# Tuning a minibinder against a DUF1643 protein

Target, an actinomycete DUF1643 domain-containing protein: MQASDQRILCAILLNPPLRPAEATISHRNLIVALPLTGCSRLKIANLVDLPSKDQVELASLEVTEQDLARSRPLLSAAIEDADEVLFAWGTKKLAGTSGRLLDEQAKWMRSLVKPSQRVWMVGGTPRHPSRWRQFVGPEKQRVTGPTFEARLAKVLTNHDLNGPCQEALGNQPVIPMSRRP

Starting 72-residue binder: MEEEEEEEVFIVIFTDKKGNYIIVRVRRRGNYVVEIKLLKRFRRENSSDFPYIELETDDDDEFSYVNVEPLP

Structure prediction before any mutation:
């Protein structure tokens, strides 16, 4: 009996699934991450309002400015309400105009994140939740732990968005934000 | 902003073969999951005294999706 935690995590994904969203592997993995961020409420917002079965199908669709515009009020509201933000829209780049529009949408979305909000990522990138199990899988030898949750906890870290200029530094080392010597 | 924003609320229970379960409240608007609230996590295997249960969803586990009727 615990339900007193009111902290809200806003997870930013790429696009909506067709349905049912709550049954997808992505949402199940987000539910596992939720308490690891100290939150008990998860809000999900998407960079683009263009449903698809998966990222492969989205790559074949043509993303339009209208699709992005439909998401903006939802992104704004979800980020405004949140205590913590999780970047999880994926690292795969779409080609052409769709890719450029999505990159600009992500940049705009990042500008909404408040300094008081911590930003979480798995492995230092906006890794899509559908890829988290592979990322921390035992075969990768990246992380040890008896369960997916235990391994995920070791790579789910918070990050400072207001750090050094990232474009100018190309090779900026990824350092966990947790306090260490 | 007319009547497009109709929301549905569900209680969803995820279970696996190890006896773990998670109960969440899901709020949807159309095809979008707007909010998921974690209500309870439980590791069932051998005891009702595990109030702090790590959900295991690793390799051999399959979570069963159970969608219950909307509360209101």
């Amino acid at each position: 009996m615990q339900a007193s935690d009111q902290r809200i995590l806003c997870a930013i994904l790429l696009n909506p699934p067709l349905r049912p969203a709550e049954a997808t592997i992505s949402h199940r993995n987000l539910i596992v991450a939720l308490p690891l961020t100290g939150c008990s409420r998860l809000k999900i917002a998407n960079l683009v309002d263009l449903p698809s079965k998966d990222q492969v199908e989205l790559a074949s669709l043509e993303v339009t400015e209208q699709d992005l515009a439909r998401s903006r009020p939802l992104l704004s509201a979800a980020i405004e309400d949140a205590d913590e933000v999780l970047f999880a829209w994926g690292t795969k780049k779409l080609a052409g105009t769709s890719g450029r529009l999505l990159d600009e949408q992500a940049k705009w979305m990042r500008s909404l994140v408040k300094p008081s909000q911590r930003v979480w990522m798995v492995g230092g990138t906006p890794r899509h939740p559908s890829r988290w199990r592979q990322f921390v899988g035992p075969e990768k030898q990246r992380v040890t732990g008896p369960t997916f949750e235990a391994r995920l906890a070791k790579v789910l870290t918070n990050h400072d968005l207001n750090g050094p200029c990232q474009e100018a530094l190309g090779n900026q080392p990824v350092i966990p934000m947790s306090r260490r010597p | 902003m007319e009547e497009e924003e109709e929301e549905e609320v569900f209680i969803v229970i995820f279970t696996d073969k190890k006896g773990n379960y998670i109960i969440v409240r899901v709020r949807r608007r159309g095809n979008y999951v707007v909010e998921i609230k974690l209500l309870k996590r439980f590791r069932r295997e051998n005891s009702s005294d595990f109030p702090y249960i790590e959900l295991e969803t690793d390799d051999d586990d399959e979570f069963s999706y159970v969608n219950v009727e909307p509360l209101p």

In the starting model, the binder's third strand pairs with the target strand around Leu42. Binder Phe14, Ile22, Val24 and Ile36 gather around target Ile31 on a neighboring helix, and charged target residues, including Glu22, Arg41 and Glu149, border the site.

All structures and outcomes here are computed, not measured. Each variant is built on, and compared with, the best design so far.

## Leu38Gly + Glu56Met

Q: Binder Leu38 rests on target Pro35 and makes a backbone hydrogen bond with Ser40, while binder Glu56 grazes target Pro146 and Thr147. What follows from replacing both?

A: The pair is expected to hurt badly, and no reliable pose emerges. Glycine may cost packing and loosen the strand, but neither mutation is tested alone.

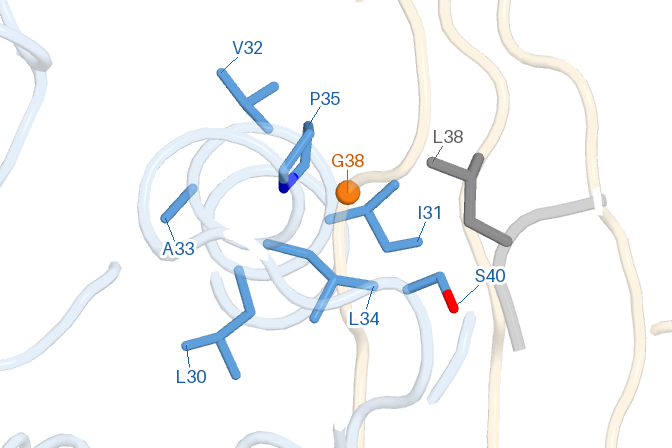
Leu38Gly, laid onto the earlier pose near target Pro35 and Ser40, with the old side chain gray, the new one orange and target residues blue. In every panel, a dashed line is a polar contact in that particular model; the text goes by what most predictions agree on, which may be fewer bonds.

## Glu56Ala

Q: What does alanine do to binder Glu56's light contact with target Pro146 and Thr147?

A: Little change is expected. Ala56 has no lasting target contact, and binder Tyr32 stops packing on target Asp49. The glutamate seems dispensable, but the variant is not kept.

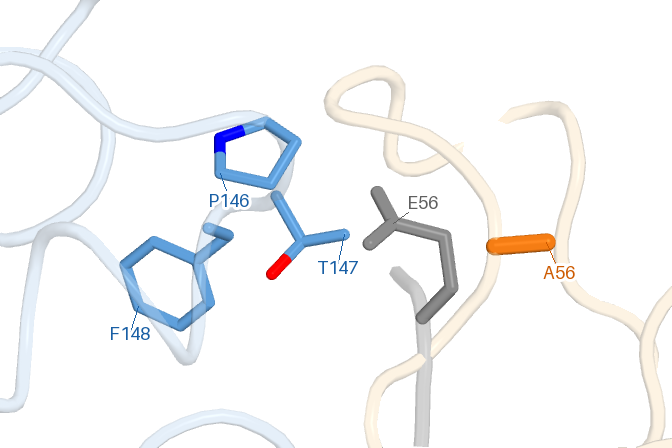
Glu56Ala beside target Pro146, Thr147 and Phe148.

## Arg28Lys

Q: Binder Arg28 forms a salt bridge with target Glu22. How does lysine compare?

A: It is expected to help, and is kept. Lys28 only brushes target Pro20 and Glu22. Binder Phe14 gains target Ala23 and binder Asn31 gains Pro20, while binder Val33 loses Ala21 and Ile44. The benefit may lie in this repacking.

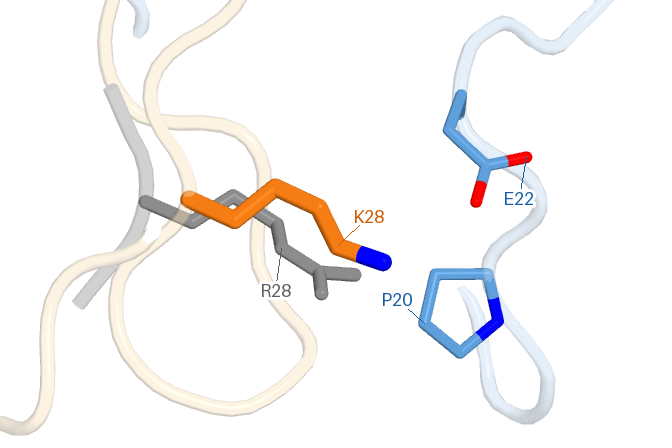
Arg28Lys with target Pro20 and Glu22.

## Tyr32Asn

Q: Binder Tyr32 now lies against target Pro16 and Pro51. What happens with asparagine?

A: This is expected to hurt severely, leaving no dependable pose. Prolines stack well against aromatic rings, a surface the small amide probably cannot replace.

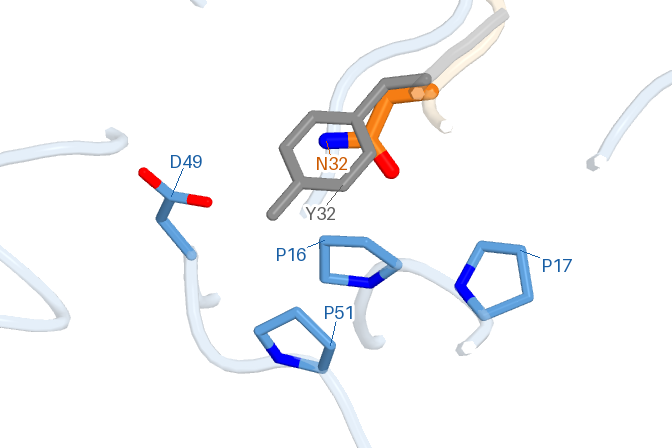
Tyr32Asn near target Pro16, Pro17, Asp49 and Pro51.

## Tyr32Trp

Q: And with tryptophan replacing the tyrosine against those prolines?

A: The variant is expected to make little difference, so tyrosine stays. The pose shifts, and Trp32 meets target Pro16 and Pro17. Either ring apparently suits this patch.

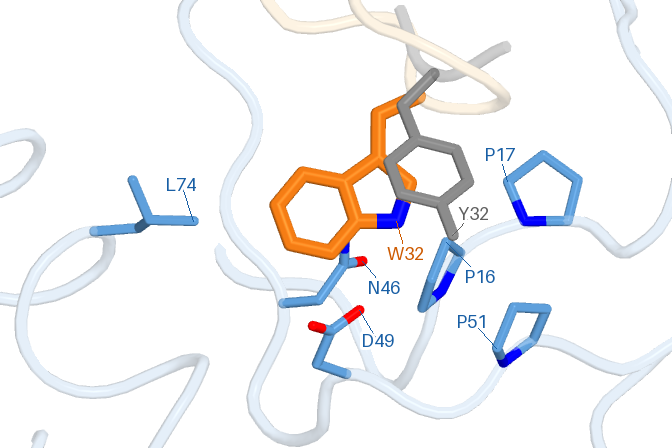
Tyr32Trp near target Pro16, Pro17 and Pro51.

## Arg41Glu

Q: Binder Arg41 makes only glancing contact with target Pro35 and Glu149. What does reversing its charge do?

A: Reversal is expected to hurt greatly, and the binder cannot be placed with confidence. Repulsion from Glu149 is a plausible cause.

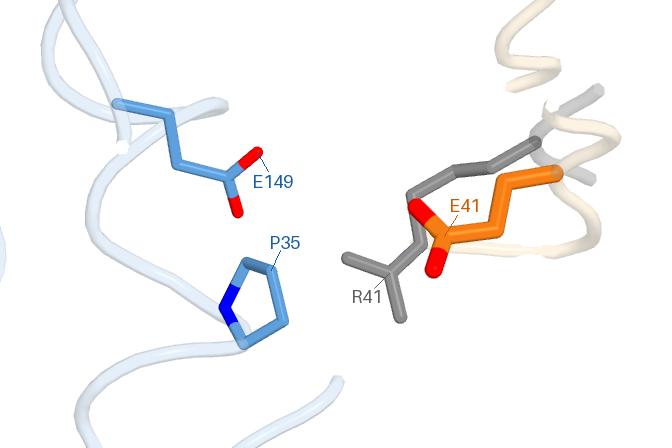
Arg41Glu with target Pro35 and Glu149.

## Val12Ile + Ile36Val

Q: Binder Val12 skims target Glu22. Binder Ile36 presses on target Ile31 and Leu42 and shares a backbone hydrogen bond with the latter. What if they trade side chains?

A: The exchange is expected to hurt badly, with no settled pose. Valine might underfill the hydrophobic contact, though Ile12 could also be responsible.

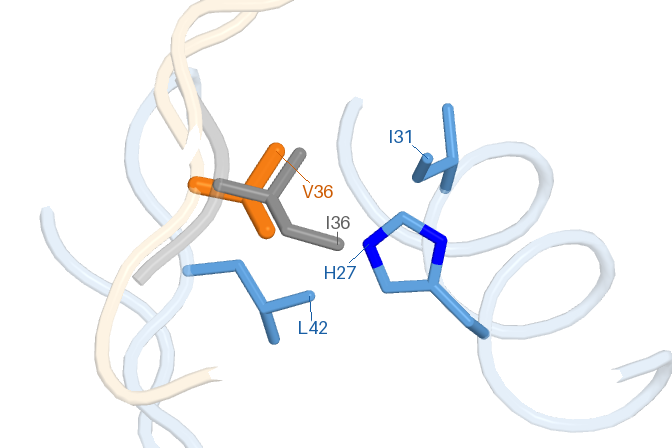
Ile36Val with target His27, Ile31 and Leu42.

## Phe10Arg + Val34Thr + Leu38Gln + Phe63Trp

Q: Binder Phe10 lies on target Glu22, Val34 pairs its backbone with target Ile44, Leu38 meets target Pro35 and Ser40, and Phe63 grazes target Arg28. How does changing all four fare?

A: Together they are expected to hurt heavily, and the model finds no convincing pose. Three hydrophobic side chains become polar or charged at once, so no single cause can be assigned.

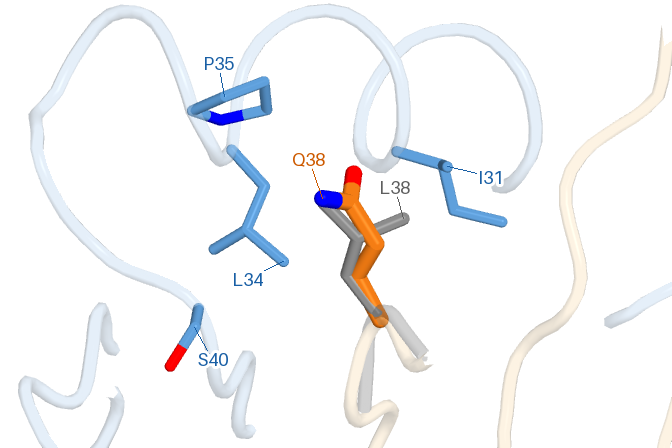
Leu38Gln near target Ile31, Leu34, Pro35 and Ser40.

## Arg41Met

Q: What about neutral methionine at binder Arg41, on the fringe of target Pro35 and Glu149?

A: It is expected to hurt, though less than glutamate. Met41 holds no steady contact, the pose moves, and binder Leu38 leaves target Pro35. The order of arginine, methionine, then glutamate suggests a preference for positive charge near Glu149.

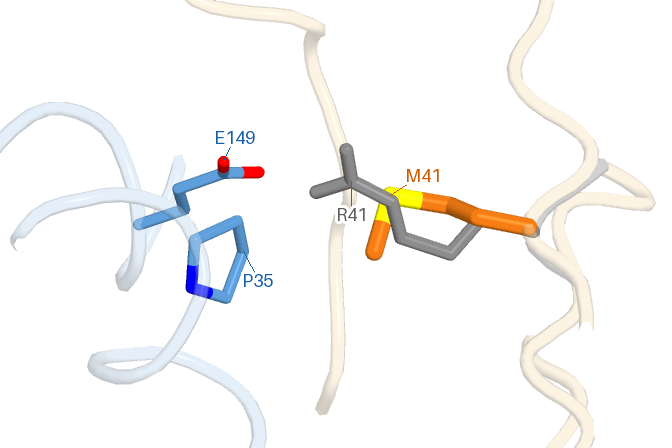
Arg41Met with target Pro35 and Glu149.

## Ile36Leu

Q: Binder Ile36 contacts target Ile31 and Leu42. How does its isomer leucine perform?

A: Leucine is expected to hurt severely, yielding no trustworthy pose. Since size is unchanged, shape probably matters. Isoleucine branches next to the backbone, which favors strands, and it may fill this space more exactly than leucine or the shorter valine.

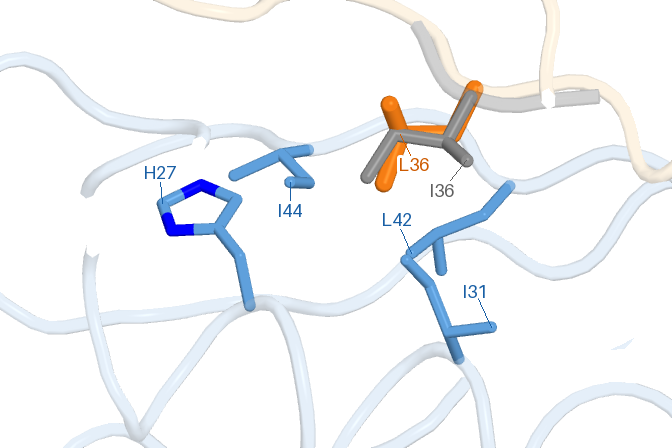
Ile36Leu among target His27, Ile31, Leu42 and Ile44.

## Lys37Asp + Asn67Ser

Q: Binder Lys37 sits against target Arg41, while binder Asn67 has no stable target contact. What do these replacements bring?

A: The pair is expected to help, and both are kept. Asp37 still packs on target Arg41 and adds a salt bridge, while Ser67 makes no regular contact. Replacing like charges with opposite ones is the likely reason, although it is not isolated.

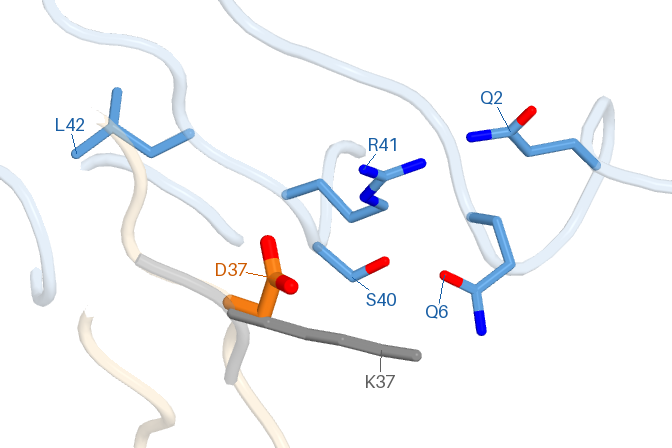
Lys37Asp near target Ser40, Arg41 and Leu42.

## Val34Thr

Q: Binder Val34 hydrogen-bonds to target Ile44, backbone to backbone. What does threonine do on its own?

A: In this design it is expected to hurt greatly, and no clear pose remains. The contacts do not explain why, since threonine has a similar shape and the same backbone.

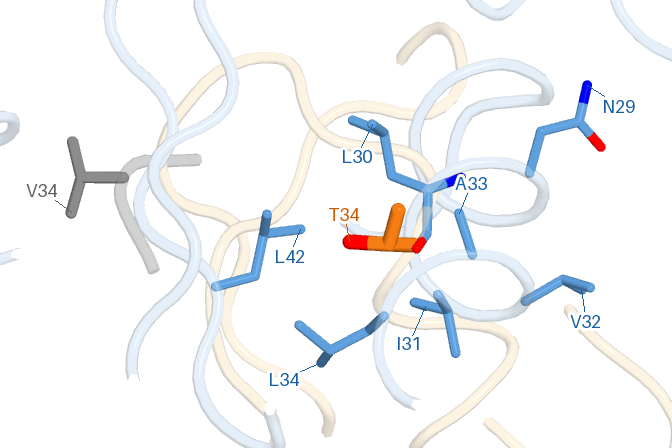
Val34Thr, laid onto the earlier pose, with target Ile31, Val32 and Leu42.

## Phe14Ala

Q: Binder Phe14 covers target Ala23, Arg28 and Ile31. What is the effect of alanine?

A: The mutation is expected to hurt badly. Ala14 keeps no consistent contact and the pose shifts, probably because a methyl group cannot reach the helix.

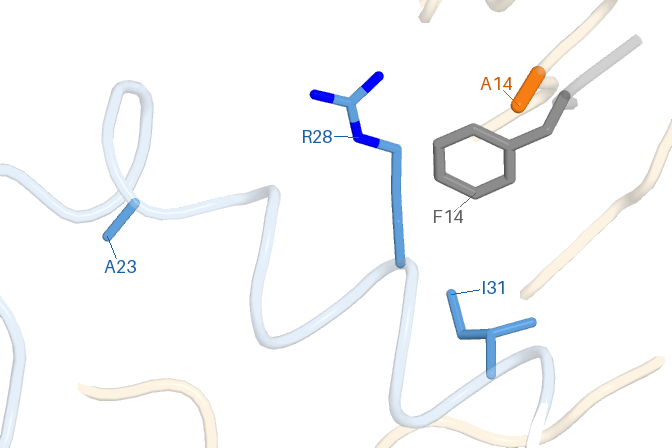
Phe14Ala facing target Ala23, Arg28 and Ile31.

## Phe14Leu

Q: What is the effect of leucine in place of that ring, facing the same three residues?

A: Leucine is expected to help, and is carried forward. It retains target Arg28 and Ile31 as the pose shifts. Binder Arg43 now packs on target Glu149, binder Asp59 forms a salt bridge with Arg151, and the backbone of binder Glu62 hydrogen-bonds to Arg133. Leucine may supply enough hydrophobic bulk while letting the binder settle differently.

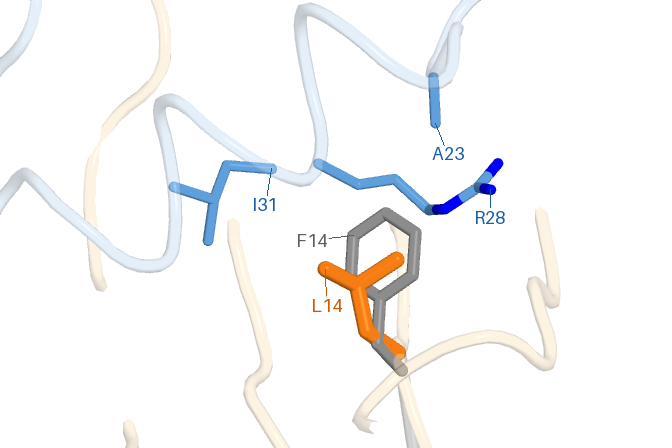
Phe14Leu facing target Ala23, Arg28 and Ile31.

## Arg25Ile + Val34Thr + Ser64Val + Tyr65Pro

Q: Binder Arg25 and Tyr65 currently lack steady target contacts, Val34 pairs with target Ile44, and Ser64 brushes target Arg28. How does this combination fare?

A: It is expected to help, and all four are kept. Pro65 packs on target Ala23 and Arg28, Thr34 preserves the backbone bond, Val64 still brushes Arg28, and Ile25 stays off the interface. Binder Asp59 and Asp61 gain salt bridges to target Arg133, and Asp61 also meets Thr147. Binder Arg41 loses target Pro35, and binder Arg43 loses Glu149.

The new packing and charge pairs may explain the gain, but no mutation can take sole credit. Val34Thr, harmful earlier, is evidently tolerated in this changed background.

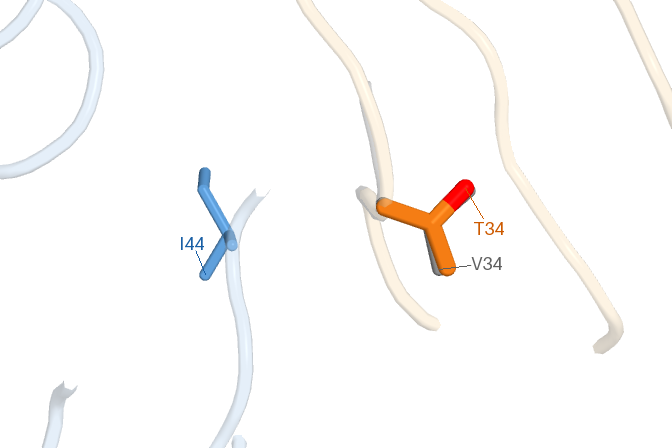
Val34Thr beside target Ile44.

## The resulting design

The best design overall: MEEEEEEEVFIVILTDKKGNYIIVIVRKRGNYVTEIDLLKRFRRENSSDFPYIELETDDDDEFVPVSVEPLP

It carries Phe14Leu + Arg25Ile + Arg28Lys + Val34Thr + Lys37Asp + Ser64Val + Tyr65Pro + Asn67Ser. Its modelled interface is confident and is predicted to be far better than the starting one.

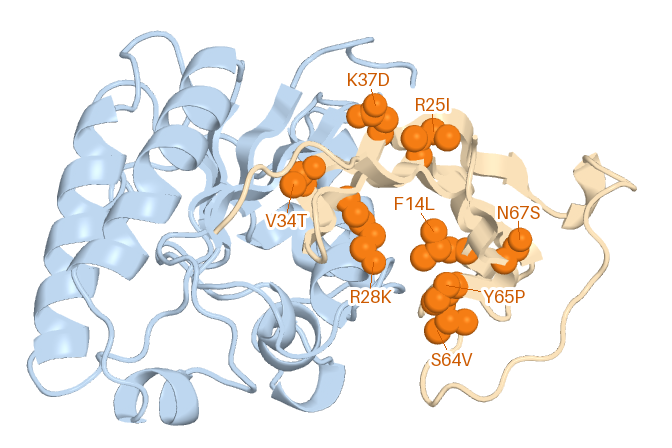
The final complex, with the target pale blue, the binder pale orange and side chains that differ from the start as orange spheres.

## What this target wants

The predictions favor an edge strand in which binder positions 34, 36 and 38 pair with the backbone of target Ile44, Leu42 and Ser40. Hydrophobic side chains support it: isoleucine at binder 36, leucine at 38 against target Pro35, and Ile22 and Val24 against target Ile31. Binder position 14 does best with leucine against the helix, and position 32 with an aromatic ring against the target's prolines.

Around this core, the models favor complementary charges: binder Lys28 by target Glu22, binder Asp37 by target Arg41, binder Arg41 by target Glu149, and an acidic binder loop by target Arg133.

They argue against alanine at binder 14, asparagine at 32, leucine at 36, and removing or reversing the charge at 41. Both variants that replace Leu38 fare poorly, though each carries other mutations. Threonine at 34 calls for caution, because its predicted effect depends on the rest of the design.